# A nanobody interface on an Enterobacterales transporter

The binder covered a surface of an Enterobacterales transporter formed by a helix, a short strand and their adjoining loops, where hydrophobic side chains lay among charged ones. All structures and binding effects described here were predicted by computation, and none was measured experimentally.

Target sequence, possibly a single domain of the transporter: MLSVRSFFAAAEGLFTDLESRIKGKRIVVLKWDAVPVLDAGGLDAFQRFVKRLPEGCELRISNLEFQPLRTMARAGIKPIPGRLTFFPNRTAALADLIS

Starting nanobody: QLQLVESGGGLVQAGGSMRLSCAASGSISNYFMGWHRQAPGKQRELVAAIISYLPGADDSVKGRFTISRDNTKNTVYLQMNSLKVEDTAVYYCARIVGYGDGADYWGQGTQVTVSS

In silico complex, binder last:
């Protein structure tokens, strides 16, 4: 489980580092509470990261602020069952794993 | 063809609460759903959106408005608390598909009037 702590134009470097850290994992939770702004470059980097997710890897997004949420909506981003899902917080993103 | 039907609007005193409902005739679970509003003389603006289980609200209504959904009923809700006169508007439910606050389906709207 990983937290995203960066919201600046160097987002491509952040996601490149994350790609190496998630290798072999089946569930990845990215906590976005430190990302108040998502710009076009950051959005593009995120979409590439989702496309490159390892087979069998599910990405769960939590704690998304409204500006990034709206940016994703405007881009037509959709949940992808088994691959990309959105949760209000980390606890909710892990709830089905704690039983 | 999806239909969205809003309900729950009306007249309320400032400081009061109101809950809007948006019933969908089909599945909305894999889309951003939004509540937009249009005050007299202003452009329609997105005030709250939800994707999967993650809600969000614009700063102008954050802490006062909460969007939620019940996927078993194909229904989206907007709980509005601590209402202000400036919240007076026609409220629209929409399925968001991108390009600004663009949507492929809109409800007919429900009037919310907040009196002082």
């Amino acid at each position: 489980m990983l937290s995203v702590r960066s919201f600046f134009a160097a987002a491509e470097g952040l996601f490149t580092d994350l790609e190496s850290r998630i290798k072999g994992k089946r569930i990845v939770v990215l906590k976005w509470d430190a990302v108040p702004v998502l710009d076009a470059g950051g959005l593009d980097a995120f979409q590439r990261f989702v496309k490159r997710l390892p087979e069998g890897c599910e990405l769960r997004i939590s704690n998304l602020e409204f500006q990034p949420l709206r940016t994703m909506a405007r881009a037509g981003i959709k949940p992808i069952p088994g691959r990309l899902t959105f949760f209000p917080n980390r606890t909710a993103a892990l709830a089905d794993l704690i039983s | 063809q999806l239909q969205l039907v809003e309900s729950g609007g009306g007249l309320v005193q400032a400081g009061g609460s109101m809950r809007l409902s948006c019933a969908a005739s089909g599945s909305i679970s894999n889309y951003f759903m939004g509540w937009h509003r249009q005050a007299p003389g202003k452009q329609r603006e997105l005030v709250a959106a939800i994707i999967s289980y993650l809600p969000g609200a614009d700063d102008s209504v954050k802490g006062r408005f909460t969007i939620s959904r019940d996927n078993t009923k194909n229904t989206v809700y907007l709980q509005m608390n601590s209402l202000k006169v400036e919240d007076t508007a026609v409220y629209y439910c929409a399925r968001i598909v991108g390009y600004g606050d663009g949507a492929d389906y809109w409800g007919q709207g429900t009037q919310v009037t907040v009196s002082s």

Residues were numbered sequentially along each chain, without an antibody scheme. Target residues are marked as such, and all others belong to the binder. Each design was made from and compared with the best so far, called the reference.

## CDR1, CDR2 and CDR3 around the target helix

Design 1 combined F32→W in CDR1 with S52→H in CDR2, and the modelled interaction became weaker. Like phenylalanine, W32 lay against target L69, M72 and A73, and it added a hydrogen bond to the target I77 backbone. H52 kept serine's bond to the target F86 backbone and reached target P79 and T85. Y31 lost target K78, suggesting that the extra bulk disturbed the neighbouring fit.

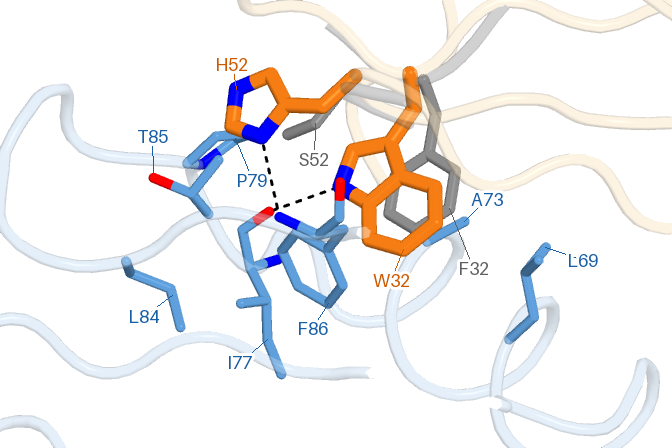
F32→W and S52→H are shown near target L69, I77 and F86, with old side chains gray, new ones orange and target residues blue. Each close-up shows one of several predicted models, with close polar atoms joined by dashes; some don't hold up in repeat predictions, and the text doesn't count them.

Design 2 introduced G98→R in CDR3 and was predicted to be neutral. Glycine had grazed target A73, R74 and G76, while arginine only brushed target A75 and G76. The salt bridge from D101 to target R74 disappeared without evident net cost. The starting nanobody remained the reference.

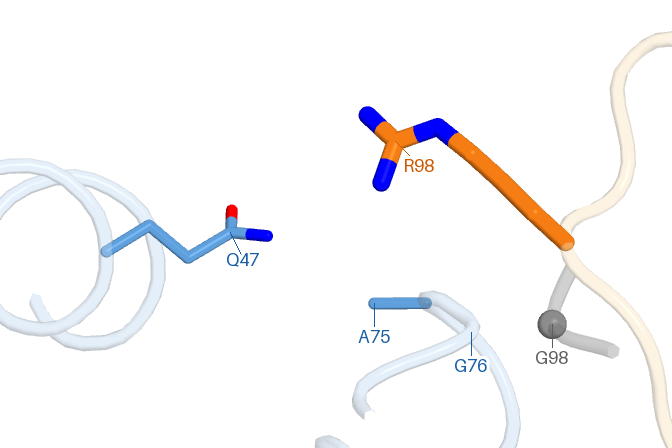
G98→R is shown near target A75 and G76, with the old binder superimposed on the new pose.

In design 3, F32→Y and the CDR2 mutation P55→N weakened the modelled interaction. Tyrosine retained the contacts of phenylalanine and hydrogen-bonded to the target I77 backbone, whereas N55 gave up proline's contact with target P88. Either burying a polar hydroxyl or removing a rigid, nonpolar ring could have been responsible.

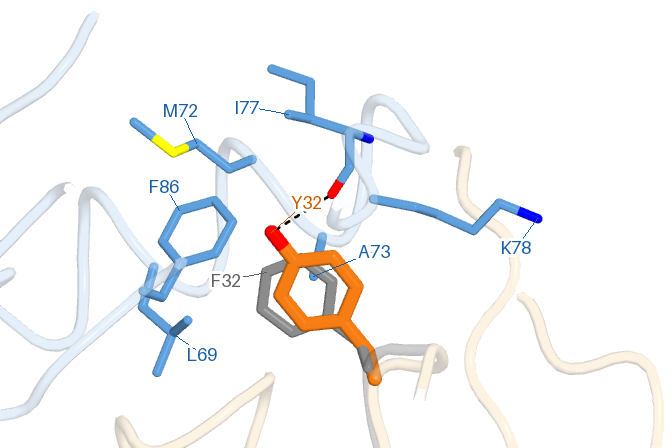
F32→Y is shown among target L69, M72, A73 and I77.

Design 4, carrying L54→G in CDR2 and G98→H, was predicted to be strongly deleterious. L54 had nestled among target L64, L69, F86 and F87, but the variant could not be placed reliably. Loss of this hydrophobic side chain was a plausible cause, although the histidine may have contributed.

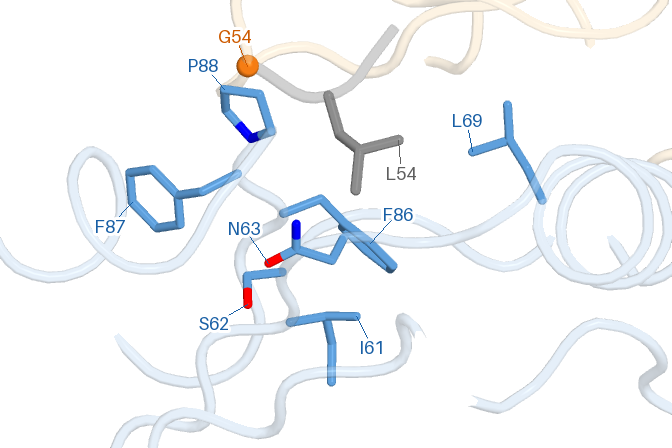
L54→G is overlaid on the reference pose near target L69, F86, F87 and P88.

Design 5 carried F32→I alone, and the modelled interaction became stronger. Of the ring's partners, target L69, M72, A73 and I77, isoleucine retained only A73. However, N30 gained target P81, I51 gained target L69 and S52 gained target T85, while L54 lost target L69. The smaller side chain probably let the surrounding loops settle against the surface. This design became the reference.

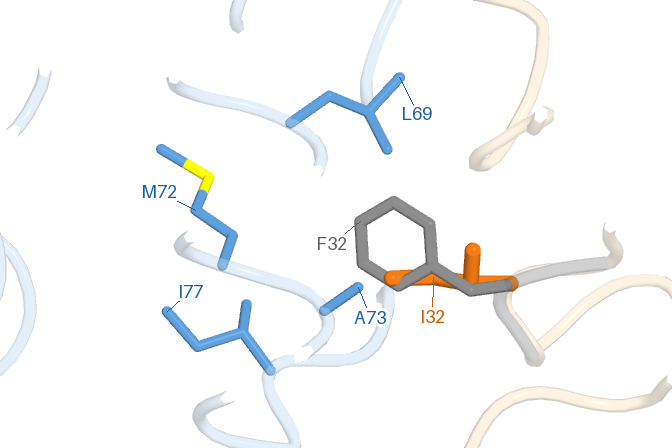
F32→I is shown with target L69, M72, A73 and I77.

Design 6 paired S29→T in CDR1 with A49→V in CDR2, making the modelled interaction much weaker. T29 lost serine's marginal contact with target P79, while V49 pressed against target L69, which alanine had only skimmed. L54 regained target L69 but lost target P88. In the framework, L46 lost target F66 and K62 its salt bridge to target E65. The added branching may have shifted the binder's seating.

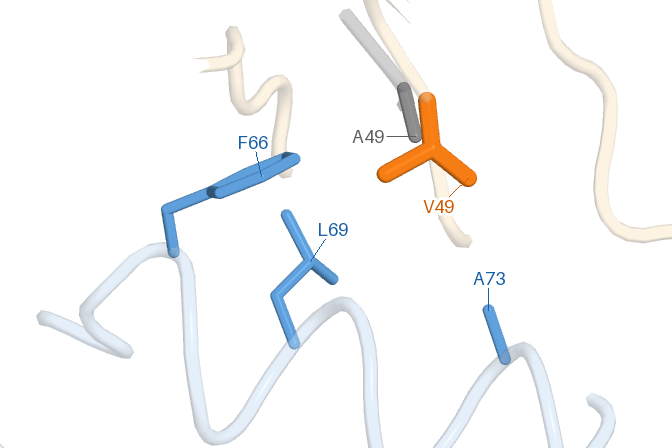
A49→V is shown beside target F66, L69 and A73.

G98→L, the sole mutation in design 7, was predicted to be deleterious. In this reference, glycine made a backbone hydrogen bond with target A73, which leucine exchanged for contact with target G76. The backbone bond between Y99 and target R74 also vanished, as did the Y31 contact with target K78 and the K62 salt bridge. Leucine apparently offered too little in return.

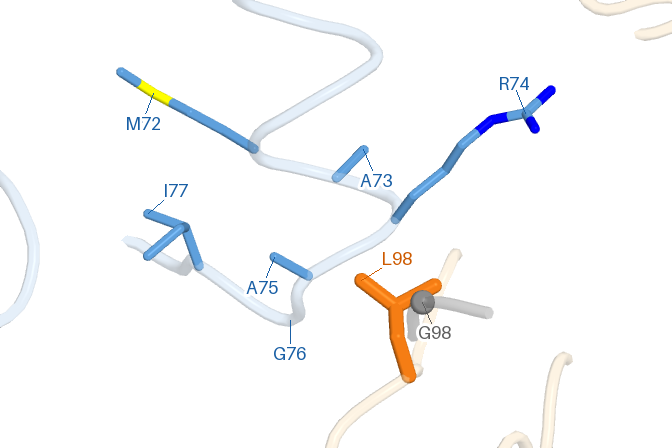
G98→L is shown alongside target A73, R74 and G76.

## CDR2 between target F66 and the strand

With A57→L and D58→L in CDR2, design 8 gave a weaker modelled interaction. Position 57 stayed at the fringe of target F66, and position 58 still rested against that ring. The contacts did not explain the result, though leucines left partly in solvent generally bring little benefit.

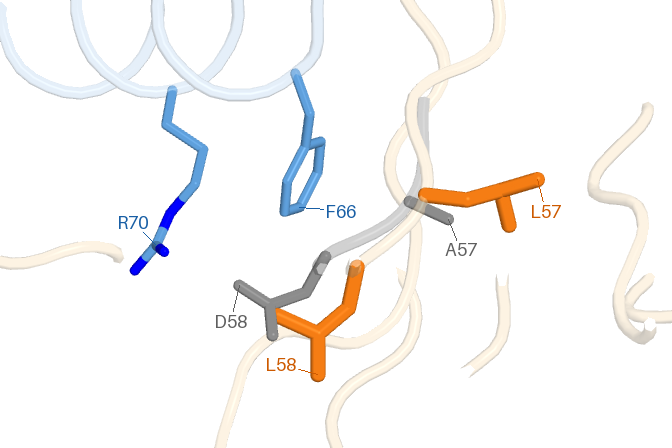
D58→L and A57→L are shown near target F66 and R70.

Design 9 joined L54→V to G100→K in CDR3 and was predicted to be strongly deleterious. The shorter valine kept target F86, F87 and P88 but no longer reached target N63 and L64. K100 found no stable partner, where glycine had grazed target R74. S52 and Y53 both lost target T85, and S52 lost its hydrogen bond to target F86, suggesting that CDR2 had loosened along the strand.

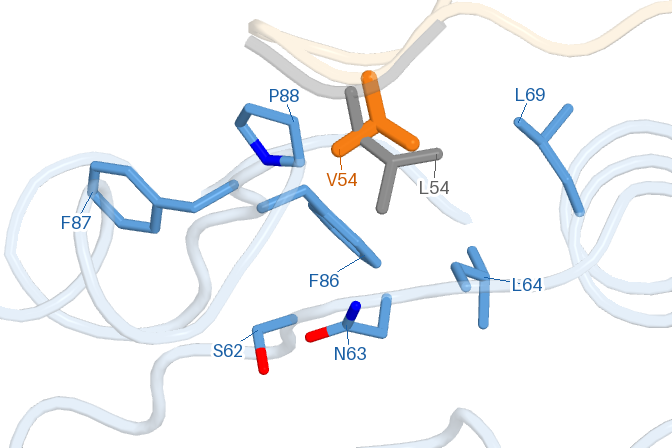
L54→V is shown among target N63, L64, F86, F87 and P88.

In design 10, I32→L and S52→R greatly weakened the modelled interaction. I32 had contacted target A73, and S52 had fitted against target T85 and F86, bonding to the latter's backbone. No dependable arrangement emerged for the variant. Arginine may have been too large for the serine site, but its effect was not separated from that of leucine.

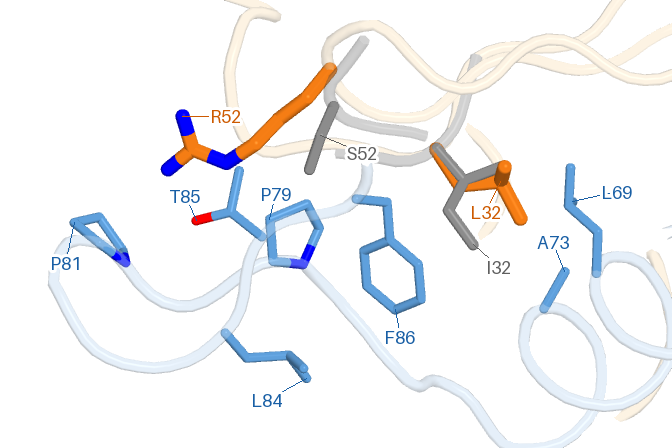
S52→R and I32→L are overlaid on the reference pose near target A73, T85 and F86.

Design 11 combined L54→V with G56→V, and the modelled interaction was much weaker. L54 had spanned target L64 and the strand, while G56 lay just within reach of target F66 and L69. The new contacts were too uncertain to interpret. Together with designs 4 and 9, this suggested a need for leucine's length at position 54, although it was never mutated alone.

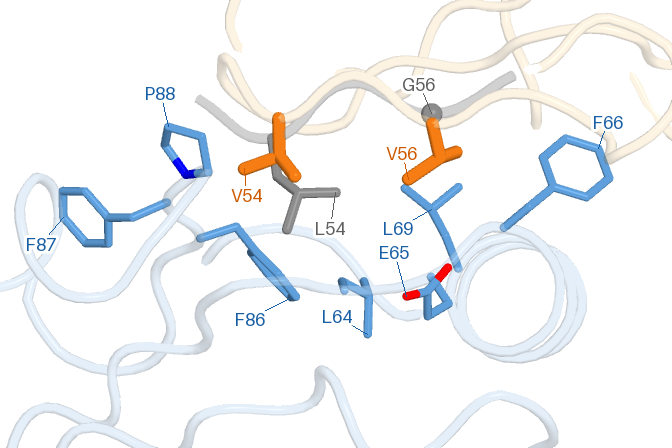
L54→V and G56→V are shown with target L64, F66, L69 and F86.

Design 12 introduced Y53→R in CDR2, which was predicted to be deleterious. Arginine preserved the backbone hydrogen bond with target F86 and the contact with target F87, but both it and S52 lost target T85. Although L54 regained target L69, the flat tyrosine ring seemed to suit the strand better than a flexible, charged chain.

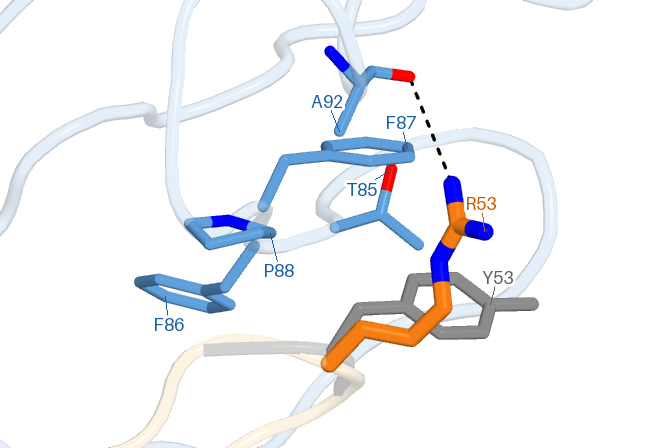
Y53→R is shown against target T85, F86 and F87.

## The helix face and its flanking loops

Design 13 paired G56→L with G98→P and was predicted to be beneficial. Where glycine had made only glancing contact, L56 lay against target L64, E65, F66 and L69. P98 traded the backbone bond to target A73 for contacts with target R74 and G76. The Y31, K62 and Y99 interactions lost in design 7 were lost here too. New hydrophobic burial, a stiffer CDR3 or both may have outweighed those losses, and both mutations entered the reference.

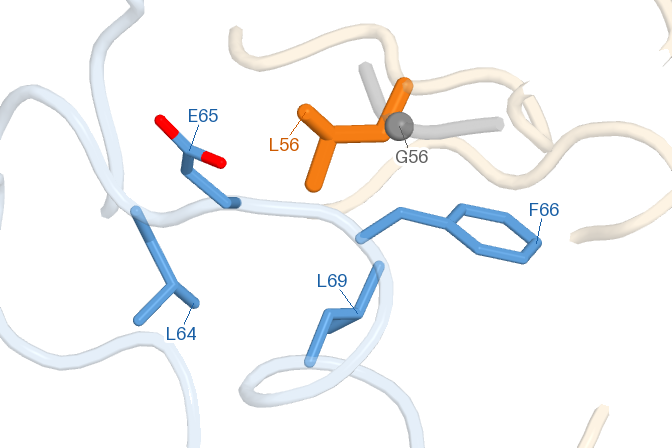
G56→L is shown with target L64, E65, F66 and L69.

A49→L in design 14 left the modelled interaction essentially unchanged. Alanine had scarcely reached the helix, whereas leucine engaged target F66, L69 and R70. L56 meanwhile lost target L64, so the two leucines may have competed for space. The mutation was not retained.

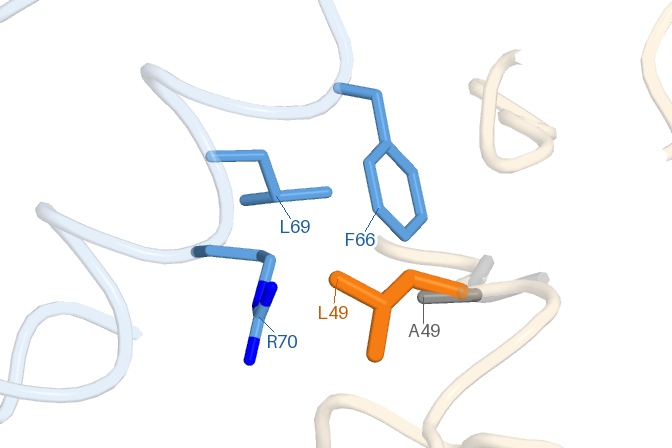
A49→L is shown facing target F66, L69 and R70.

Design 15, with I51→T in CDR2 and P98→L, was predicted to be strongly deleterious. I51 had sat among target L69, P79 and F86, and P98 beside target R74 and G76, but the variant's placement was unresolved. A hydroxyl in a nonpolar site and the loss of proline's rigidity were both possible causes.

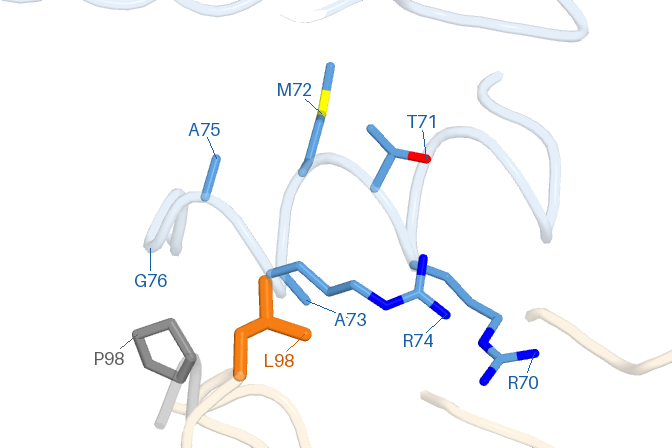
P98→L is overlaid on the reference pose near target A73, R74 and G76.

Design 16 combined Y31→E in CDR1 with A49→L, and the predicted effect was neutral. E31 turned tyrosine's faint contact with target K78 into a salt bridge, and I32 also reached that lysine. L49 met target F66 and L69, while L56 again lost target L64. The charge pair may have done little more than repay the cost of shedding water. Neither mutation was kept.

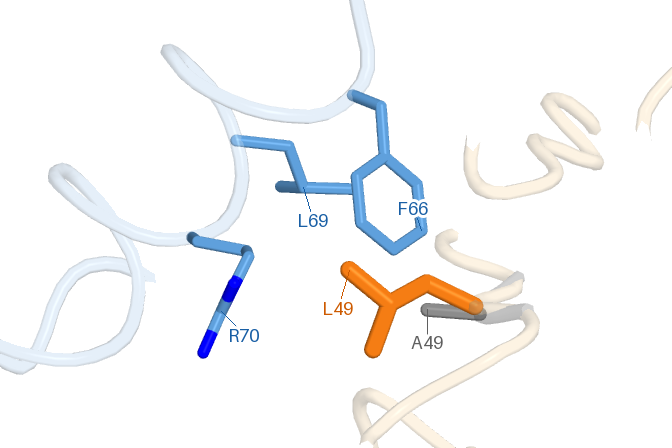
A49→L is shown next to target F66, L69 and R70.

L56→D and P98→E in design 17 made the modelled interaction much weaker. No trustworthy complex was obtained to show what replaced the leucine and proline contacts. Aspartate probably suited the nonpolar patch of target L64, F66 and L69 poorly, though glutamate in CDR3 could have shared the blame.

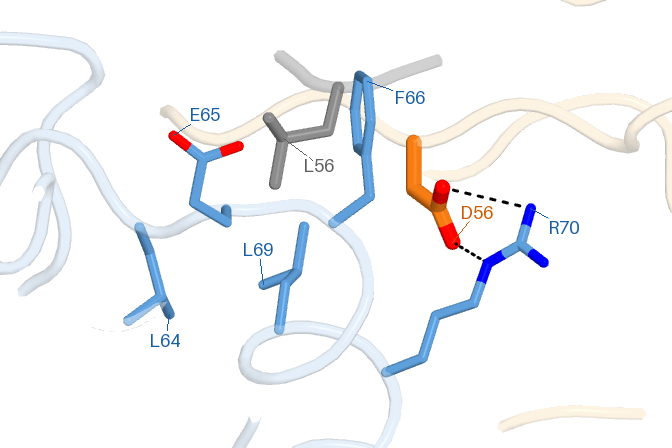
L56→D is shown near target L64, E65, F66 and L69.

Design 18 carried Y31→N and I51→V, and the modelled interaction grew stronger. N31 remained as peripheral to target K78 as tyrosine had been, and V51 kept isoleucine's contacts with target L69, P79 and F86. The gain in contacts came at I32, which now reached target L69 and K78. One or both smaller side chains may have let CDR1 approach more closely. This design became the reference.

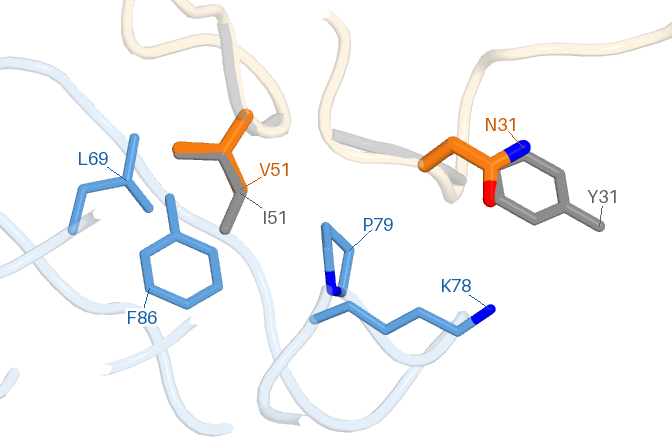
I51→V and Y31→N are shown with target L69, K78, P79 and F86.

Design 19 introduced D58→W, which was predicted to be strongly deleterious. Aspartate had rested against target F66, whereas the tryptophan variant could not be positioned with confidence. Considered with design 8, this suggested that the site preferred a small polar residue despite its aromatic neighbour.

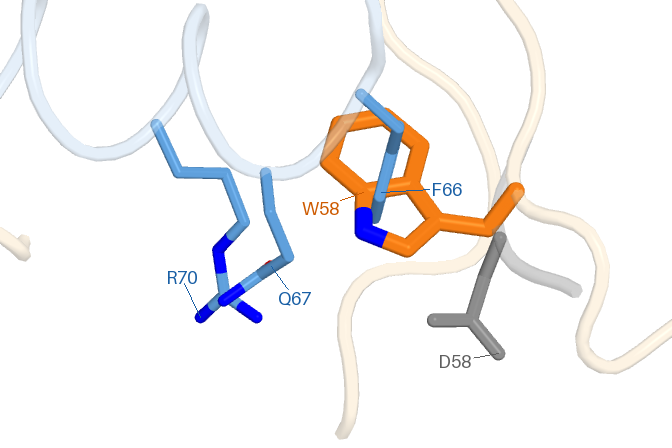
D58→W is overlaid on the reference pose near target F66, Q67 and R70.

## The interface as a whole

Design 18 was the best overall, carrying Y31→N, F32→I, I51→V, G56→L and G98→P. Its interface was predicted with confidence, and its modelled interaction was much stronger than that of the starting nanobody.

Its sequence: QLQLVESGGGLVQAGGSMRLSCAASGSISNNIMGWHRQAPGKQRELVAAIVSYLPLADDSVKGRFTISRDNTKNTVYLQMNSLKVEDTAVYYCARIVPYGDGADYWGQGTQVTVSS

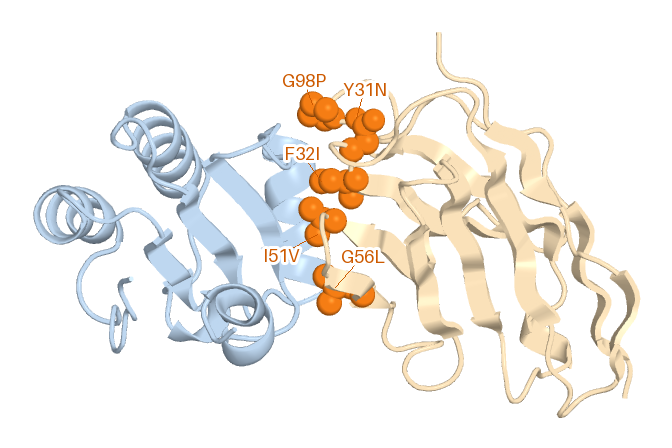
The final complex is shown with the target pale blue, the binder pale orange and side chains that differ from the start as orange spheres.

The predictions favoured an interface carried mainly by CDR2. Along the target strand, they preferred a small S52 and an aromatic Y53, both hydrogen-bonded to the target F86 backbone. Aliphatic side chains at 51, 54 and 56 covered the hydrophobic surface around target L64, F66, L69 and F86, with L46 and D58 also against target F66. A compact isoleucine was favoured at 32, the only predicted gain isolated to one mutation. At the edges, N30 met target P81 and P98 lay at the end of the helix.

The predictions disfavoured designs with aromatic rings at 32, bulk at 52, arginine at 53, shorter residues at 54, polar residues at 51 or 56, or large hydrophobic groups at 58, although much of this evidence came from paired mutations. Added hydrogen bonds or salt bridges did not ensure a predicted gain, and the models generally preferred nonpolar side chains sized to fit, with the strand pairing left intact.